Design review of a nanobody against EthD

The target is an EthD protein from Pseudomonadota, or possibly one domain of it. The site is a largely hydrophobic surface of helices and adjoining strands, with a few charged residues.

Target sequence: MMIARWTCEAKFGMKSETLALHKEWAEQIGSQTDIDMSKSRIVTGSVGAKEAIIQDEFEIDNLAELDAFFNKIASIKMHADWGKKMGEVIVSGSTYWEVFRVVE

Starting nanobody: QVQLQESGGGLVQPGGSLRLSCAASGFTSGPYLDYWVRQAPEKGLEWVSTISNDGSDTYYADSVKGRFTVSRDNAKNTLYLQMNSLKPEDAAQYYCAKRDLTSPFGGEAYRGQGTQVTVSS

Computed backbone of the complex, before any changes:
Amino acid sequence: MMIARWTCEAKFGMKSETLALHKEWAEQIGSQTDIDMSKSRIVTGSVGAKEAIIQDEFEIDNLAELDAFFNKIASIKMHADWGKKMGEVIVSGSTYWEVFRVVE
Amino acid sequence: QVQLQESGGGLVQPGGSLRLSCAASGFTSGPYLDYWVRQAPEKGLEWVSTISNDGSDTYYADSVKGRFTVSRDNAKNTLYLQMNSLKPEDAAQYYCAKRDLTSPFGGEAYRGQGTQVTVSS
């Protein structure tokens, strides 16, 4: 089992809007994918982590599931529209994906 | 300028073996999703196998599990697909692909021109 995590940094004063966009994505775009959104989470900085950092993560079985997920969301117009809105509220160049293997 | 070059396809009898290679050039050091897909006539692309960046984790479609082995040589920037016990249903154009994980929205996947695998008696 693996964790896919997307990280971004909200612009100063834009954290609430950025968090709302993350929830909108899960409800409107994530629900159209094969990813089980009930096992996803959104976290943000509290102690030791920068307050403006927001991370959205979900479980995947393997790397093939992740590639299928990227292909799927690329075909969804709402995802492209969401990306434009997100770009207005996050720091340019602050985003990246990571994949972790769960140690059992 | 990035390039992917597949090779090693050909005609083989059922039960035979082939080893596909994918030479990569021009790519930055990472991270990418590295994988093999195939396309049979009148069908869409089918995922075949994925391999982690250091080669330690490998994944296979159920249809090829136990028969195909994906590997890589990072010193040569090359992916491999060892195909054993080939079946007529494995006949397809095989592509290697790299997806750039630094893209904020999943990025485009790069693919080569493919190499043809034909399985017939």

Numbering runs sequentially along each chain and follows no antibody scheme. All structures and binding outcomes here are computed, not measured.

At the start, the binder's Tyr35 in CDR1 and Arg99 in CDR3 make a hydrogen bond and a salt bridge, respectively, to target Asp67. CDR2 meets target Leu63 and Arg101, while CDR3 extends across target Phe70 to Trp82.

The first candidate has aspartate in place of Ser52 in CDR2, and threonine, isoleucine and proline in place of Ser103, Gly106 and Gly107 in CDR3. The old residues at most graze target Leu63, Phe70 and Trp97. In this binder, the changes boost predicted binding, and it becomes the running best. Asp52 forms a salt bridge with target Arg101, Ile106 rests on Ala74 and His79, and Pro107 covers Phe70, while Thr103 makes no lasting contact. Binder Phe105 also gains target Trp6 and Ile90. Charge pairing and added nonpolar contact probably help, but no single change can be credited.

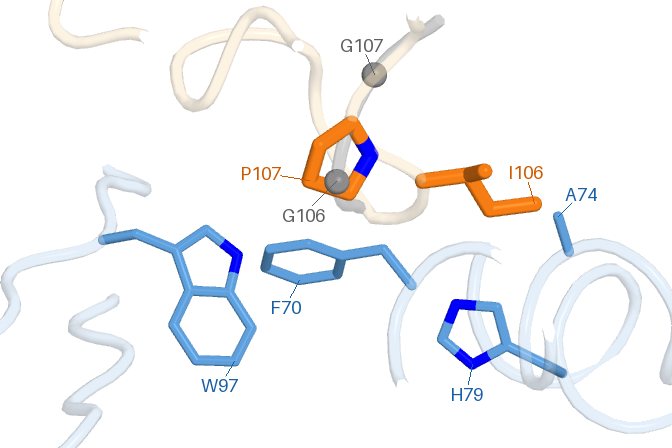
Isoleucine and proline in place of Gly106 and Gly107, with old residues gray, new ones orange, and target Phe70, Ala74, His79 and Trp97 blue. Here and below, any dashes link polar atoms that lie close in one sampled model; some don't hold up in repeat predictions, and the text doesn't count them.

The next candidate restores serine in place of Thr103, which has no stable contact, and glycine in place of Pro107, which lies on target Phe70. In the model, the pair appears to compromise binding severely. Gly107 only brushes target Ala74, and despite new CDR3 contacts with target Trp97, binder Tyr35 loses its hydrogen bond and Phe105 loses target Trp6. Proline may help hold the loop in shape.

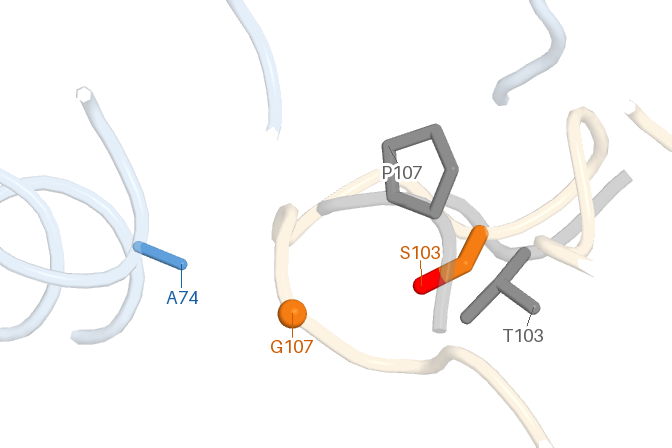
Glycine in place of Pro107 and serine in place of Thr103, with target Ala74 and the old binder overlaid on the new pose.

Another puts valine in place of Leu33, arginine in place of Tyr35, glutamate in place of Asp52 and histidine in place of Phe105. Leu33 and Tyr35 meet the target helix around Asp67, Asp52 pairs with target Arg101, and Phe105 sits among target Trp6, Trp82, Gly83, Met86 and Ile90. Binding is expected to fall far below the running best. No reliable complex emerges, so the contacts cannot say which change is responsible.

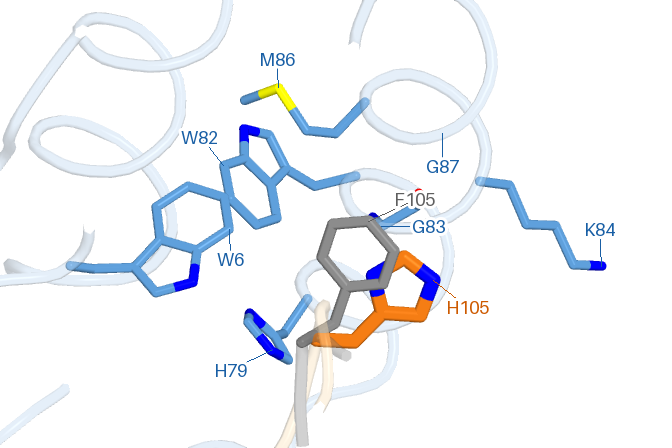
Histidine in place of Phe105, with target Trp6, His79, Trp82 and Met86.

Phenylalanine in place of Pro104 changes a CDR3 residue that only skims target Thr95. In this binder, it reduces predicted binding and is set aside. The ring reaches target Trp6, Trp25, Ile73, His79, Trp82 and Trp97, and its backbone bonds to His79, while binder Phe105 loses its own bond there. The contacts do not readily explain the decline.

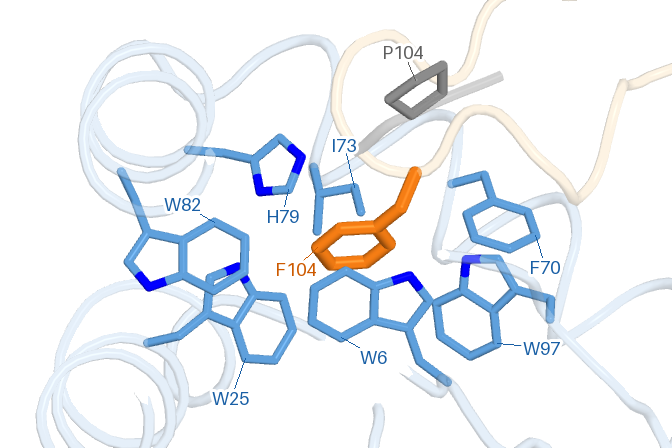
Phenylalanine in place of Pro104, with target Trp6, Trp25, Ile73, His79, Trp82 and Trp97.

Next come glutamine in place of Asp57 and valine in place of Tyr59 in CDR2, with serine in place of Arg99 and isoleucine in place of Leu101 in CDR3. The first pair contacts target Arg101 and Asn62, the second Asp67, Phe70, Asn71 and Trp97. The set appears to compromise predicted binding badly. The binder cannot be placed with confidence, plausibly because two of its salt-bridging residues are gone.

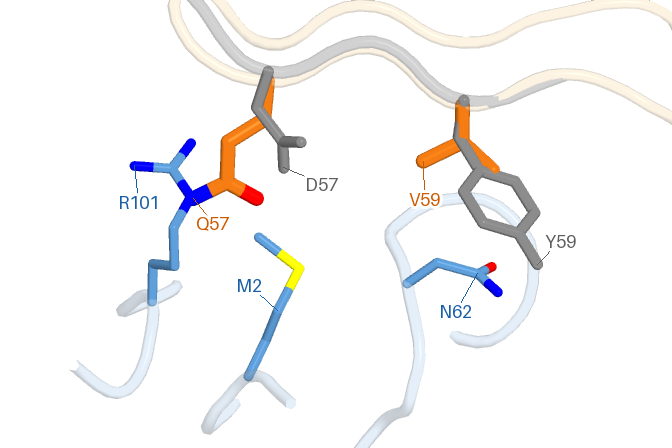
Glutamine in place of Asp57 and valine in place of Tyr59, overlaid on the earlier pose with target Met2, Asn62 and Arg101.

Glutamate in place of Thr102 alters a CDR3 position with no lasting hold on the target. Binding is expected to decrease relative to the running best. Glutamate finds no partner either, so any cost of its charge or length is probably indirect.

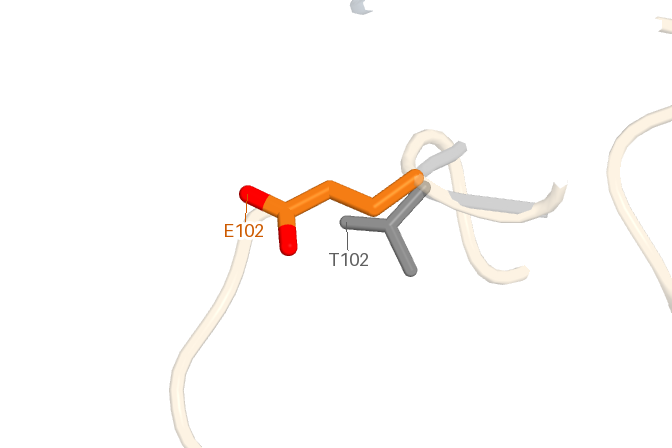
Glutamate in place of Thr102, with no target residue near enough to draw.

The following candidate has proline in place of Phe105 and glycine in place of Ile106, which cover the target's Trp82 patch and its Ala74 and His79, respectively. In this binder, the changes sharply reduce predicted binding. The model settles on no dependable arrangement, perhaps because the loop sheds hydrophobic bulk and changes its backbone preferences at once.

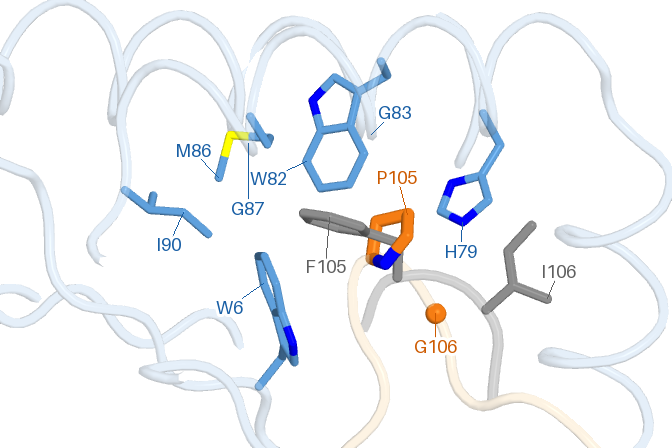
Proline in place of Phe105 and glycine in place of Ile106, with target Trp6, His79, Trp82, Met86 and Ile90.

Serine in place of Tyr35 comes with valine in place of Pro107, at positions touching target Asp67 and Phe70, respectively. Modelled binding appears to suffer greatly. Val107 still lies against Phe70, but Ser35 hardly reaches Asp67, and binder Leu33 and Ile106 lose target Leu66 and Ala74. Serine is probably too short to keep the hydrogen bond, though valine may share the blame.

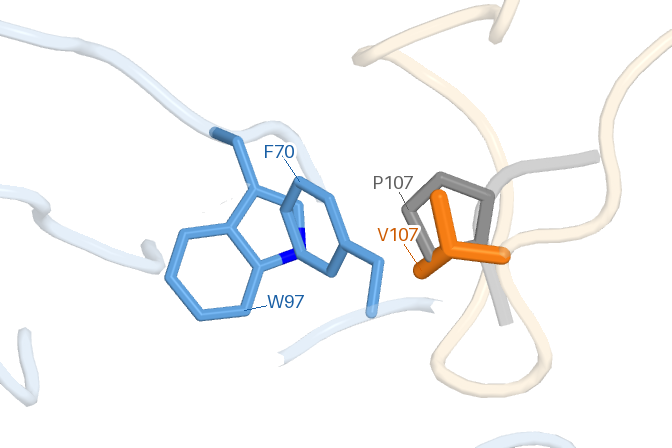
Valine in place of Pro107, with target Phe70 and Trp97.

Another candidate has glutamate in place of Ser56, a CDR2 residue grazing target Arg101, and tyrosine in place of Phe105 on the target's Trp82 patch. Binding is expected to drop below the running best. Glu56 holds no contact, and Tyr105 keeps only target Gly83. The added hydroxyl may fit this nonpolar patch poorly, although it is not tested alone.

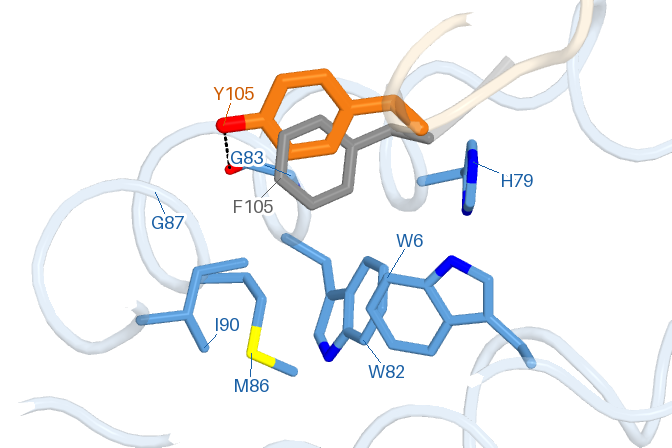
Tyrosine in place of Phe105, with target Trp6, Trp82, Gly83, Met86 and Ile90.

Glutamate in place of Asp34 in CDR1 is then combined with glycines in place of Ile106 and Pro107 and glutamine in place of Glu108 in CDR3. Only Ile106 and Pro107 have stable contacts, with target Phe70, Ala74 and His79. In this binder, the changes greatly reduce predicted binding. Its placement is uncertain, and consecutive glycines may leave the loop too flexible and too bare.

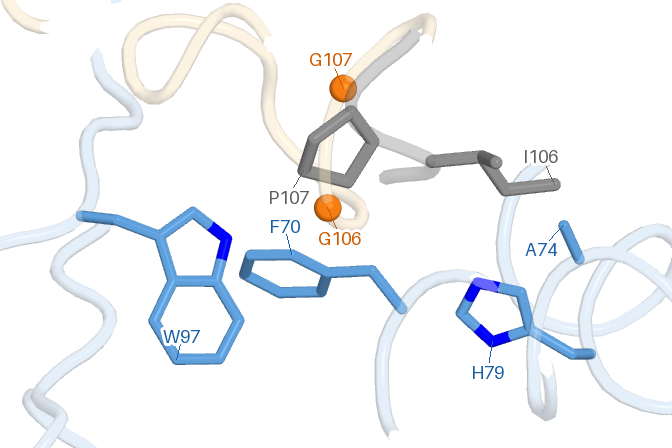
Glycines in place of Ile106 and Pro107, with target Phe70, Ala74, His79 and Trp97.

Serine in place of Thr102 removes a methyl group from a residue with no regular target partner. The change appears to be about neutral for predicted binding, and threonine stays. Serine also makes no lasting contact, suggesting that the methyl matters little.

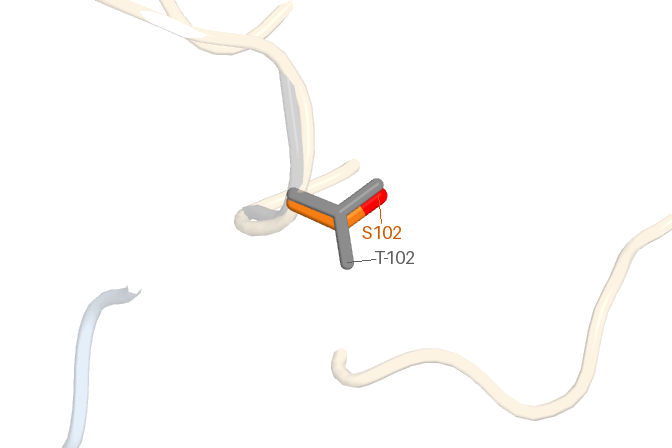
Serine in place of Thr102, with no target residue close enough to show.

The next candidate pairs phenylalanine in place of Pro104, which skims target Thr95, with arginine in place of Glu108, which has no stable contact. Binding is expected to increase greatly, and this becomes the running best. Phe104 makes the contacts it made alone and adds target Phe69 and Phe70, while binder Pro107 gains target Ile73 and Ala74. Since phenylalanine alone fares worse, the change at 108 makes the difference, yet Arg108 has no steady target partner. The charge reversal may reseat the loop or improve longer-range electrostatics. Arginine alone is untested.

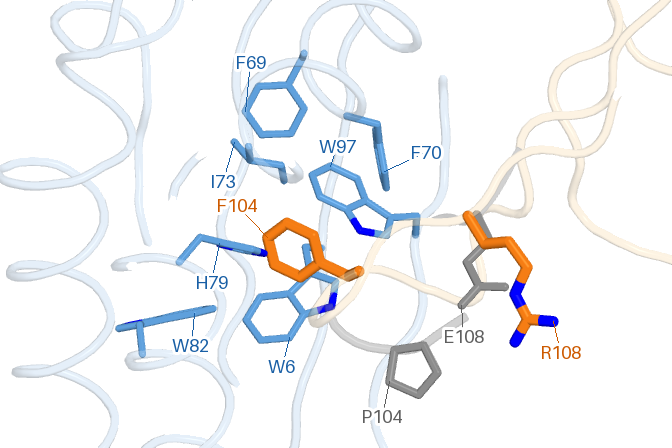
Phenylalanine in place of Pro104 and arginine in place of Glu108, with target Trp6, Phe69, Phe70, Trp82 and Trp97 and the old binder overlaid on the new pose.

Asparagine in place of Tyr59 changes a CDR2 residue now lying against target Met2, Asn62 and Leu63. In this binder, it boosts predicted binding and is carried forward. Asn59 keeps only target Asn62, and binder Asp57 loses its salt bridge to target Arg101. A smaller polar residue may suit this spot, but the contacts do not account for the gain.

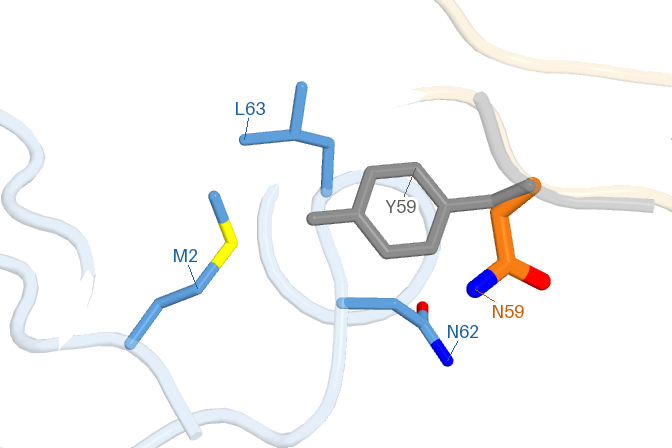
Asparagine in place of Tyr59, with target Met2, Asn62 and Leu63.

Serines then go in place of Asp57, which leans on target Arg101, and Phe104, which occupies the target's aromatic pocket. Together they appear to compromise modelled binding heavily. Both serines make only glancing contacts, and binder Pro107 loses target Ile73 and Ala74. The emptied pocket is the likelier cause, though the changes are not separated.

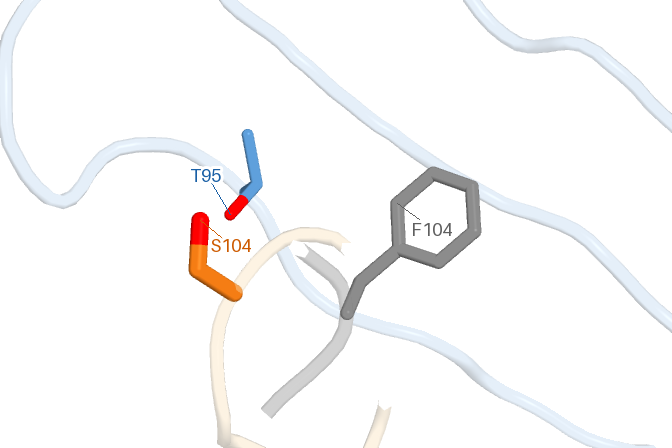
Serine in place of Phe104, with target Thr95 and the old binder overlaid on the new pose.

Another candidate has serine in place of Tyr35, the partner of target Asp67, and phenylalanine in place of Ile51, a CDR2 residue brushing target Leu63. Binding is expected to decrease steeply from the running best. Phe51 still only brushes Leu63, Ser35 has no stable contact, and binder Phe104 loses target Phe70. This again suggests that the tyrosine matters, although again it is not changed alone.

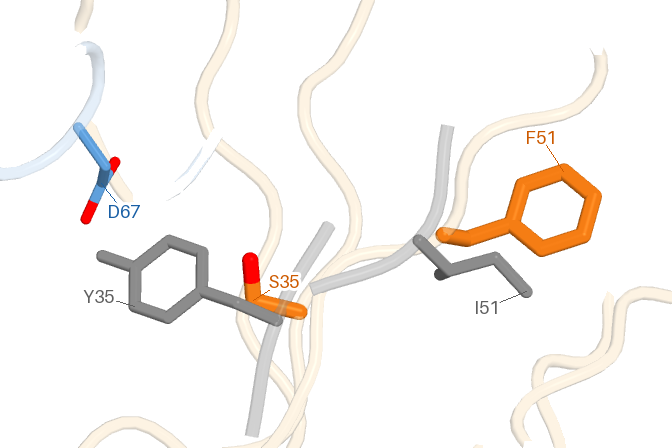
Serine in place of Tyr35 and phenylalanine in place of Ile51, with target Asp67.

Next are lysine in place of Leu33, tyrosine in place of Thr50, glutamine in place of Ser56 and serine in place of Phe104. Leu33 and Thr50 line the target helix from Leu63 to Asp67, Ser56 grazes target Arg101, and Phe104 fills the pocket. In this binder, the changes strongly reduce predicted binding. No trustworthy complex results, and both crowding at the helix and loss of the ring are plausible causes.

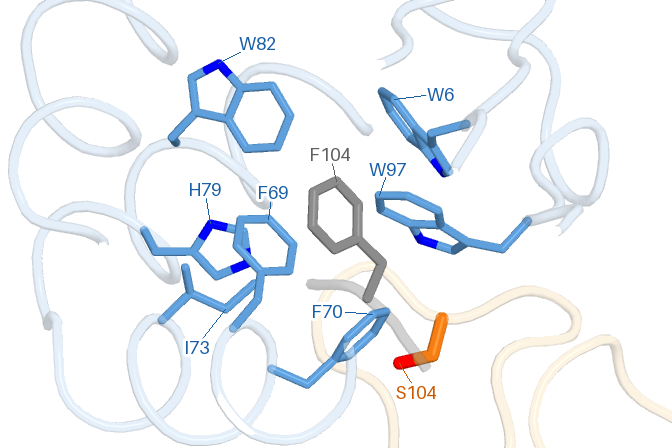
Serine in place of Phe104, overlaid on the earlier pose with target Trp6, Phe69, Phe70, Trp82 and Trp97.

Lysine in place of Thr50 changes a CDR2 residue resting on target Leu63 and Ala64. It appears to compromise predicted binding severely. The model finds no convincing placement, probably because a long, charged side chain fits poorly against these nonpolar residues.

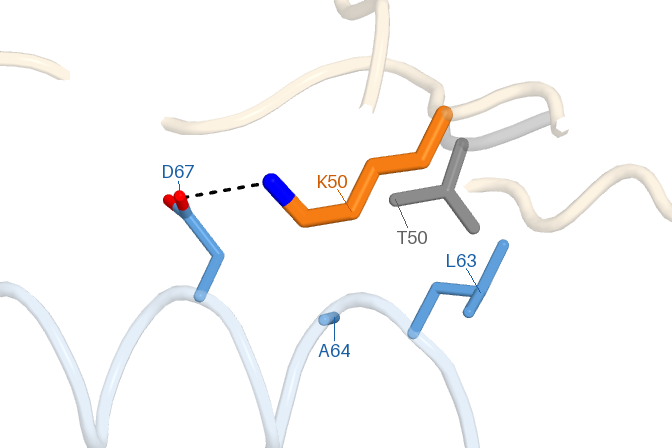
Lysine in place of Thr50, with target Leu63, Ala64 and Asp67.

The best design overall carries Asp52, Asn59, Thr103, Phe104, Ile106, Pro107 and Arg108. Its interface is confidently modelled, and it is predicted to bind far better than the start.

Final nanobody: QVQLQESGGGLVQPGGSLRLSCAASGFTSGPYLDYWVRQAPEKGLEWVSTIDNDGSDTNYADSVKGRFTVSRDNAKNTLYLQMNSLKPEDAAQYYCAKRDLTTFFIPRAYRGQGTQVTVSS

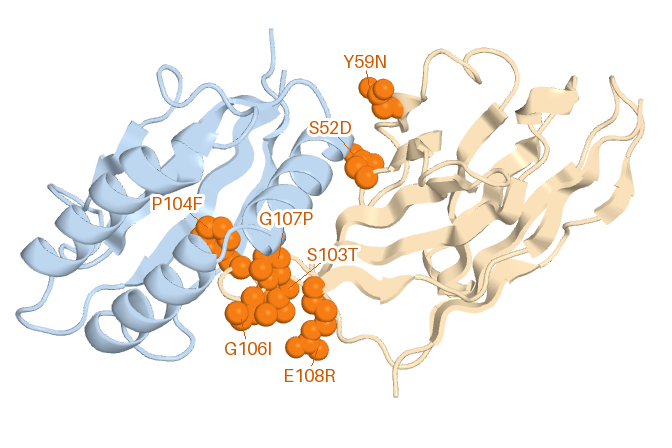
The whole final complex, with the target pale blue, the binder pale orange and the side chains that differ from the start as orange spheres.

The predictions favor a hydrophobic CDR3 against this target. Binder Phe104 fills the pocket lined by target Trp6, Trp25, Phe69, Phe70, Trp82 and Trp97, but improves on proline only when Arg108 accompanies it. Binder Phe105 supplies a nonpolar ring for target Trp82, Met86 and Ile90, while binder Leu101 and Pro107 cover target Phe70. Around this core, the favored designs keep polar anchors: binder Tyr35 and Arg99 on target Asp67, and an acidic Asp52 on target Arg101. They also keep a nonpolar Leu33 and a compact Thr50 along the target helix, and prefer asparagine to tyrosine at binder position 59.

In the binder, single changes argue against lysine at 50 and glutamate at 102. Combined changes argue, less specifically, against serine at 35 or 104, replacing Phe105, removing the salt-bridging side chains, and returning 106 or 107 to glycine.